Antibody Fv variants against gibberellin regulated protein

The target is gibberellin regulated protein from Carya illinoinensis: MNLLCDCKGKCNYRCSKASRHKMCIRACNTCCSRCNCVPPGTSGNYEVCPCYWHMTTHGGRRKCP

The starting Fv, with each chain numbered sequentially: VH: QVQLQQSGPDVVRPGVSVKISCKGSGYTFTSHLMHWVKQSHAKSLEWIGVIRPKKGVTKYNQKFKGKAAITVDKSSSTAYLELARLTSEDSAIYYCASEDQGDYKLYWGQGTSVTVSS VL: DIVLTQSPATLSVTPGDSVSLSCRASQTVSLYLHWYQQKSHESPRLLIKYAKILDSGIPSRFSGSGSGTDFTLSINSVETEDFGMYFCQQIYNEEATFGAGTKLELK

Every binding verdict here is a prediction from a computed structure, and nothing was measured.

1. Heavy-chain V57I/D103E/L106I is expected to enhance affinity. In CDR-H2, Val57 only grazes target Leu4, whereas the larger Ile settles against Leu3, a good hydrophobic match. In CDR-H3, Glu103 rests on target Tyr13 as Asp did, and position 106 stays off the target. Heavy-chain Arg52 loses its salt bridge to target Asp6. No swap can be credited alone, but together they replace the starting design as the reference.

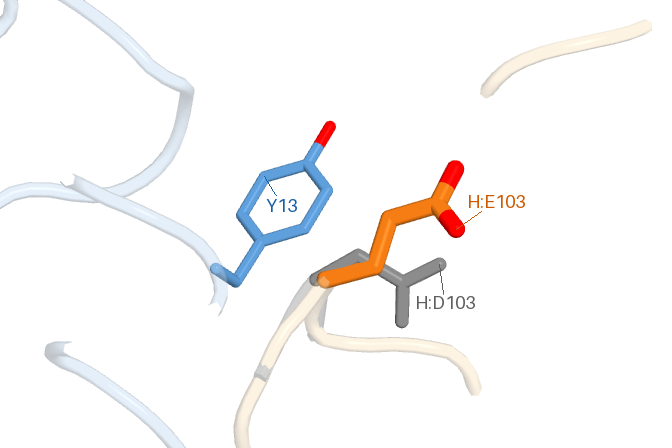
Heavy-chain D103E beside target Tyr13, with the old side chain gray, the new one orange and target residues blue. Each close-up shows one of several predicted models, with close polar atoms joined by dashes; some don't hold up in repeat predictions, and the text doesn't count them.

2. With heavy-chain I57S and light-chain Y50D, computed binding goes down sharply, and the candidate has no reliable placement. In the reference, Ile57 covers target Leu3, and the CDR-L2 Tyr50 ring lies against target Pro40 and Val48. Small polar side chains probably serve both greasy patches poorly.

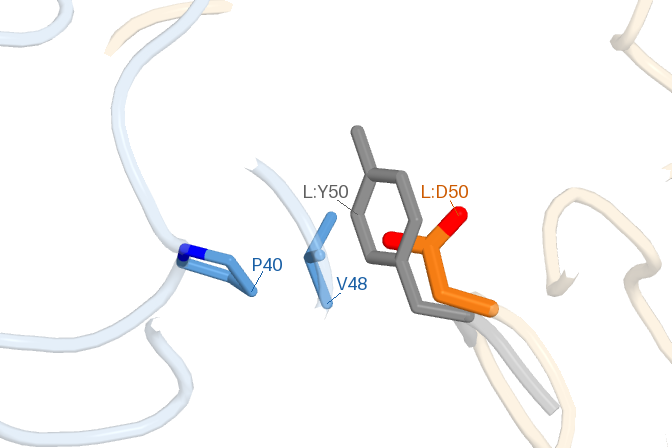
Light-chain Y50D overlaid on the earlier pose, with target Pro40 and Val48.

3. Heavy-chain I57M with light-chain L31M/I53M is expected to reduce affinity. Met57 leaves target Leu3 and merely brushes Leu4. Met31 keeps the CDR-L1 contacts with target Glu47 and Val48, while Met53 in CDR-L2 holds Pro40 but loses Asn45. Flexible methionine may fit less snugly than the branched residues it replaces.

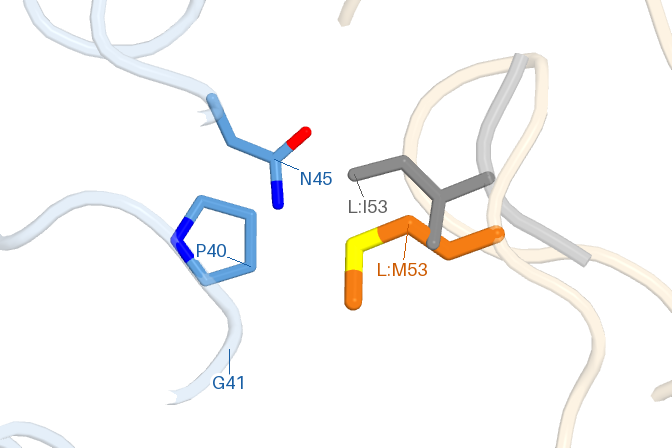
Light-chain I53M near target Pro40, Gly41 and Asn45.

4. Computed binding goes down steeply for heavy-chain I57L/E103T plus light-chain Y50N. No dependable pose emerges, so only the old contacts offer clues. Thr has less reach toward target Tyr13 than Glu, and Asn, like Asp before it, offers no ring to Pro40 and Val48.

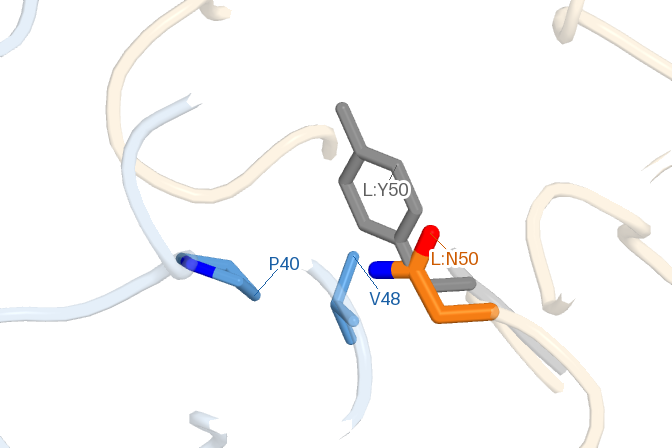
Light-chain Y50N with target Pro40 and Val48.

5. Light-chain Y92K/E94D is expected to enhance affinity. Neither CDR-L3 position had a lasting target contact, and Lys92 still has none. Asp94, however, hydrogen-bonds to target Asn2 and nestles against Leu4. The shorter acid plausibly fits the target's N-terminal segment better, though it is not tested alone. This pair is carried into the reference.

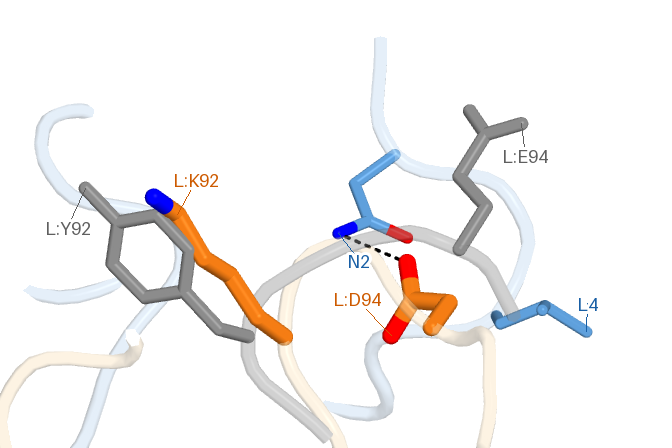
Light-chain Y92K/E94D near target Asn2 and Leu4.

6. Heavy-chain L33T/R52K/G102Y is expected to reduce affinity greatly, and the complex cannot be modelled with confidence. In the reference, Leu33 in CDR-H1 skims target Leu4, Arg52 hydrogen-bonds to the Leu3 backbone, and Gly102 in CDR-H3 lightly meets Gly9, Lys10 and Tyr13. A tyrosine could crowd that spot, and Lys lacks arginine's spread of hydrogen-bond donors.

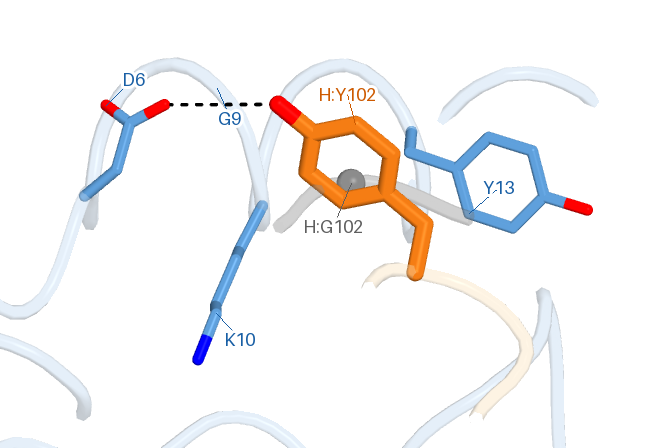
Heavy-chain G102Y among target Asp6, Gly9, Lys10 and Tyr13.

7. For heavy-chain K59N with light-chain Y32F, computed binding goes down a long way. Phe32 in CDR-L1 lacks the hydroxyl that bonded to the target's Val48 backbone, and it contacts Met1 and Cys37 instead. Position 59 in CDR-H2 trades target Leu4 for Leu3. Heavy-chain Leu33 gains contact with Leu4, but light-chain Asp94 loses both partners and Ile53 loses Pro40. The hydroxyl may help hold the pose, although K59N could share the blame.

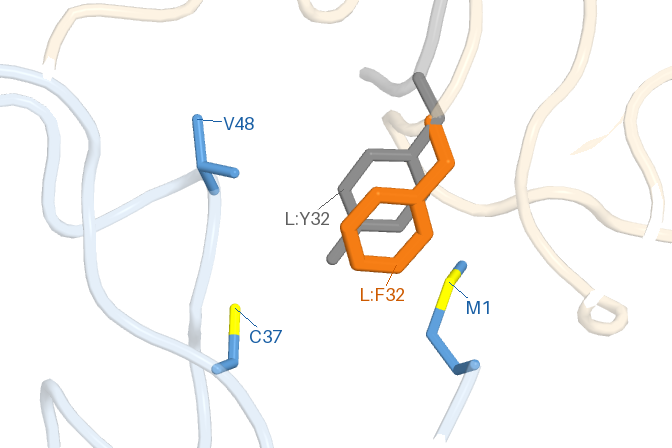
Light-chain Y32F with target Met1, Cys37 and Val48.

8. Heavy-chain G56D with light-chain E95T leaves computed binding about level. These CDR-H2 and CDR-L3 positions make no sustained target contact before or after, which probably explains the indifference. The reference stands.

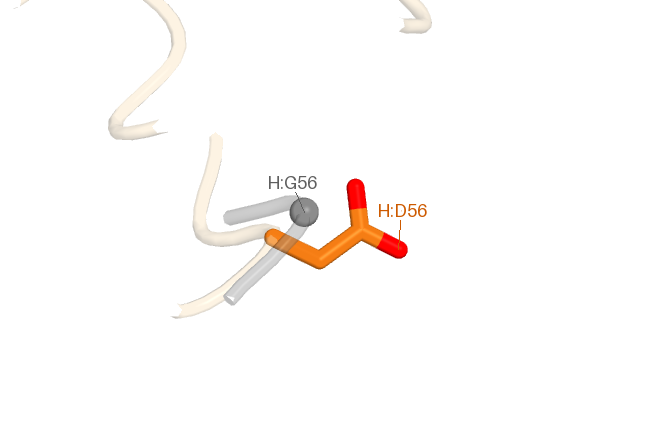
Heavy-chain G56D, with no target residue close enough to draw.

9. A large reduction in affinity is expected from heavy-chain L33V/R52K with light-chain L31P, which yields no trustworthy pose. Lys again replaces the arginine that bonds to the target's Leu3 backbone, and Val has less reach toward Leu4. Proline may also distort CDR-L1 where Leu31 meets target Glu47 and Val48.

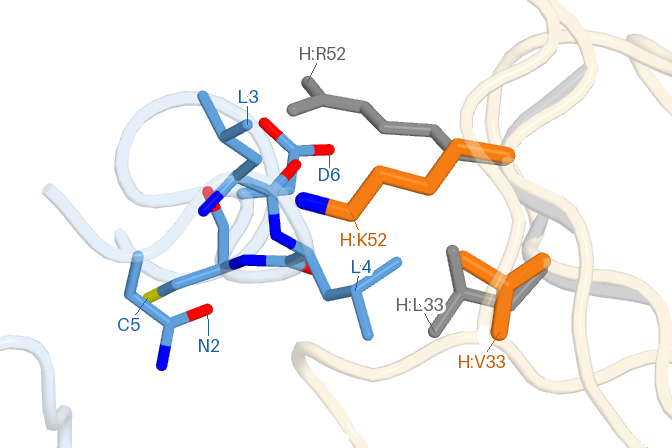
Heavy-chain L33V/R52K superimposed on the earlier pose, with target Asn2 through Asp6.

10. Light-chain E95T alone is expected to leave affinity essentially unchanged. Neither Glu nor Thr engages the target here, so the charge seems dispensable. Read with candidate 8, this suggests heavy-chain G56D is neutral too. Neither swap is kept.

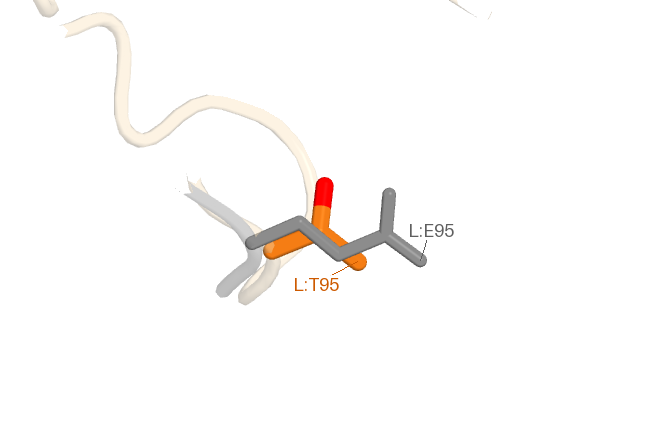
Light-chain E95T, with no target residue within drawing range.

11. Computed binding goes down heavily with heavy-chain G102D and light-chain Y32A/I53V, and the docking is too uncertain to interpret. Asp adds bulk and charge beside target Gly9, Lys10 and Tyr13. Ala cannot make tyrosine's bond to the Val48 backbone, and Val shortens the side chain lying against Pro40 and Asn45. Any of these could contribute.

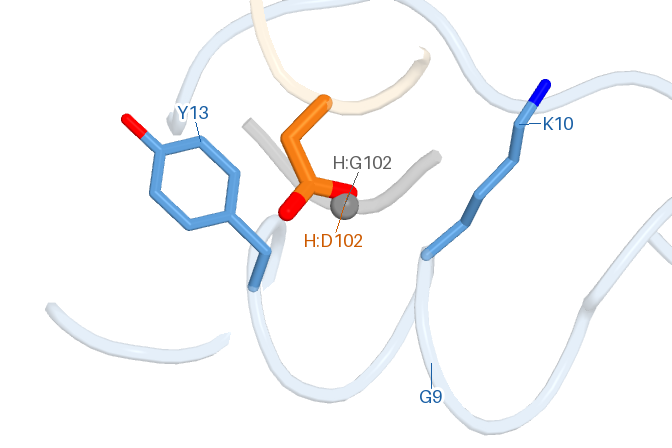
Heavy-chain G102D beside target Gly9, Lys10 and Tyr13.

12. Heavy-chain Q101D is expected to enhance affinity. In CDR-H3, Gln101 hydrogen-bonded to the backbone of target Leu4 and Asp6 and leaned on Lys10. Asp gives up those bonds but forms a salt bridge with Lys10. Heavy-chain Lys54 now pairs with target Asp6, and Arg52 moves its backbone bond from Leu3 to Leu4. The new charge pairs apparently outweigh having Asp101 near Asp6 and Arg52 near Lys10, as well as the loss of light-chain contacts from Leu31 to Val48 and Ile53 to Pro40. This becomes the reference.

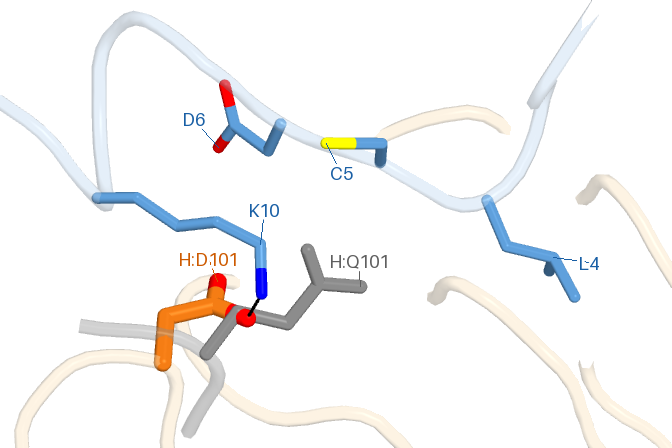
Heavy-chain Q101D with target Leu4, Cys5, Asp6 and Lys10.

13. Light-chain L31I/D94N is expected to reduce affinity severely, with no credible pose. Ile changes the branching against target Glu47, and Asn removes the charge from the residue that bonds to Asn2 and touches Leu4. Both swaps are conservative, and the old contacts do not readily explain so large a drop.

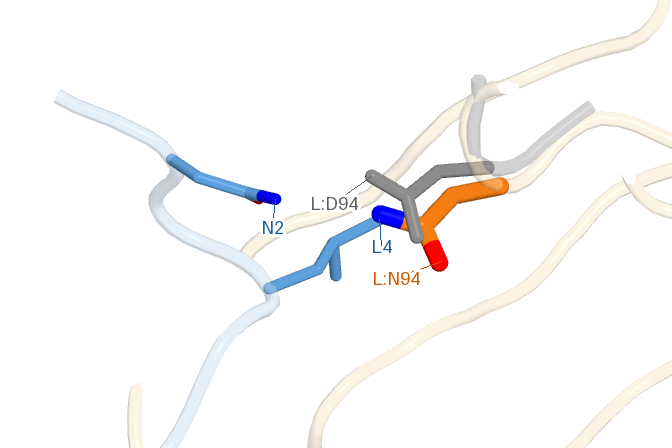
Light-chain D94N near target Asn2 and Leu4.

14. With heavy-chain D101V/G102K, computed binding goes down drastically and no convincing complex forms. Val cannot make the salt bridge to target Lys10. Lys102 would bring a long, positive side chain near that same lysine, at a position where the reference's glycine makes a backbone-to-backbone hydrogen bond with target Gly41.

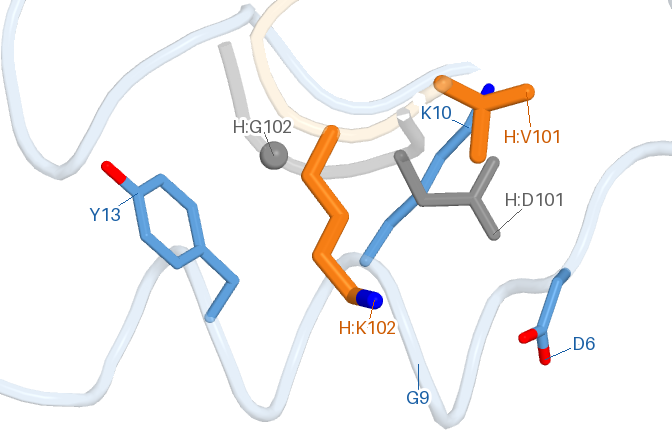
Heavy-chain D101V/G102K among target Asp6, Gly9, Lys10 and Tyr13.

15. Heavy-chain G102T by itself is expected to reduce affinity greatly. Thr keeps the backbone bond to target Gly41 and adds contact with Lys10 and Tyr13. Two like-charge approaches even disappear, though heavy-chain Val50 loses target Leu4. The contacts hardly account for the drop; the loop may need glycine's small size or backbone freedom.

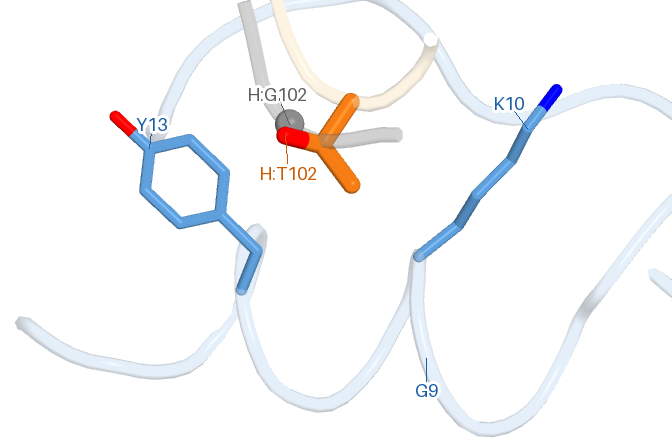
Heavy-chain G102T next to target Gly9, Lys10 and Tyr13.

16. Computed binding again goes down sharply for heavy-chain K54Y/G102N with light-chain K52Y. Tyr54 forfeits the salt bridge to target Asp6, Asn102 keeps the Gly41 bond while pressing on Tyr13, and light-chain position 52 still only grazes Glu47. Heavy-chain Lys59 also loses target Leu4. New hydrogen bonds from heavy-chain Asp101 to Lys10 and from light-chain Asp94 to the Leu3 and Leu4 backbone evidently do not compensate.

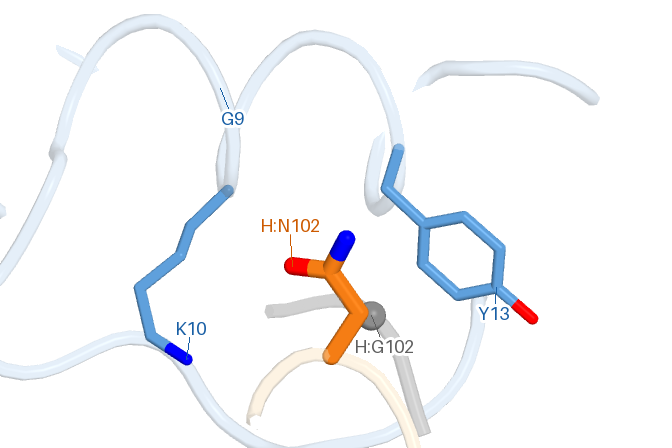
Heavy-chain G102N facing target Gly9, Lys10 and Tyr13.

17. Heavy-chain G102V with light-chain Y32L is expected to reduce affinity by a wide margin. The pose shifts, with Val102 against target Gly9, Lys10 and Tyr13 and its Gly41 bond gone. Leu32 loses both the hydrogen bond and the packing that tyrosine had with target Val48. Heavy-chain Lys54 and Val50 also lose Asp6 and Leu4, respectively. Both swaps plausibly help unseat the binder.

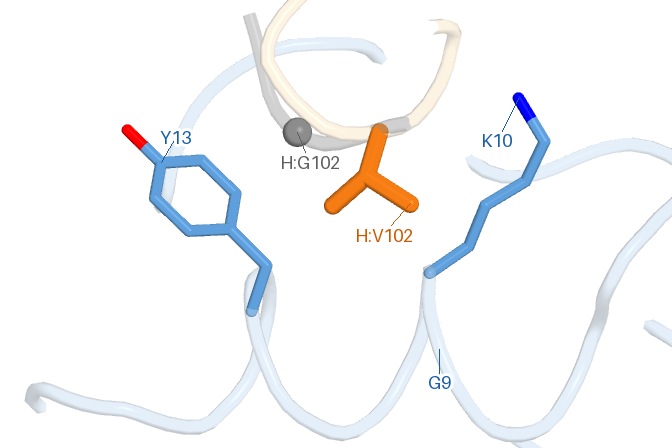
Heavy-chain G102V alongside target Gly9, Lys10 and Tyr13.

18. For heavy-chain I57L/E103D, computed binding goes down substantially. Leu57 still covers target Leu3. Asp103 still touches Tyr13 but lacks the hydrogen bond that Glu makes to it in the current reference, and light-chain Asp94 loses its bond to Asn2. Glutamate's extra reach probably matters, though I57L cannot be ruled out.

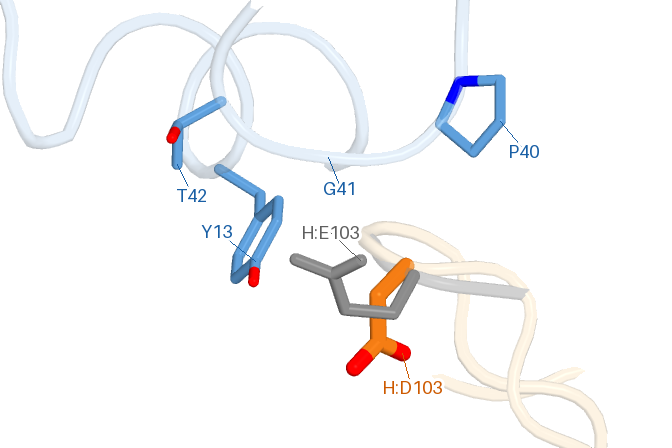
Heavy-chain E103D with target Tyr13, Pro40, Gly41 and Thr42.

The best design overall is candidate 12, carrying heavy-chain V57I/Q101D/D103E/L106I and light-chain Y92K/E94D. Its interface is modelled with confidence, and its predicted binding is far stronger than the starting design's.

Final sequence: VH: QVQLQQSGPDVVRPGVSVKISCKGSGYTFTSHLMHWVKQSHAKSLEWIGVIRPKKGITKYNQKFKGKAAITVDKSSSTAYLELARLTSEDSAIYYCASEDDGEYKIYWGQGTSVTVSS VL: DIVLTQSPATLSVTPGDSVSLSCRASQTVSLYLHWYQQKSHESPRLLIKYAKILDSGIPSRFSGSGSGTDFTLSINSVETEDFGMYFCQQIKNDEATFGAGTKLELK

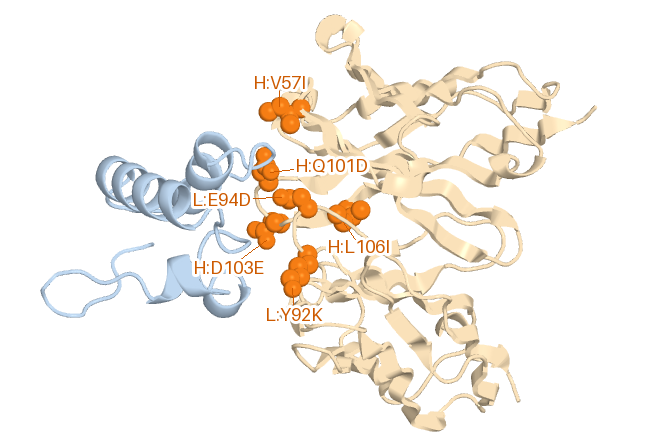
The whole final complex, with the target pale blue, the binder pale orange and side chains that differ from the start as orange spheres.

So what does this target want? At its N-terminal segment, the predictions favor hydrophobic cover and a few polar anchors. Heavy-chain Ile57 covers Leu3, heavy-chain Leu33, Val50, Arg52 and Lys59 surround Leu4, and light-chain Asp94 bonds to Asn2. They also favor complementary charges, with heavy-chain Lys54 opposite Asp6 and Asp101 opposite Lys10. Q101D is the only gain traced to a single swap.

In the rest of CDR-H3, the models favor Gly102 and a Glu103 long enough to bond to target Tyr13. Heavy-chain Tyr104, never varied, links target Lys10, Val38 and Pro40. The target's Pro40 to Val48 stretch appears to suit light-chain aromatics and branched hydrophobes: Tyr50 over Pro40 and Val48, Tyr32 with its hydroxyl on the Val48 backbone, and Leu31 and Ile53 against Glu47 and Asn45.

The predictions argue most clearly against a side chain at heavy-chain 102, even one that adds contacts. They also disfavor replacing either of those light-chain tyrosines or heavy-chain Arg52, although that evidence comes only from combined swaps. Light-chain 95 and probably heavy-chain 56 tolerate the swaps tried, with no computed gain.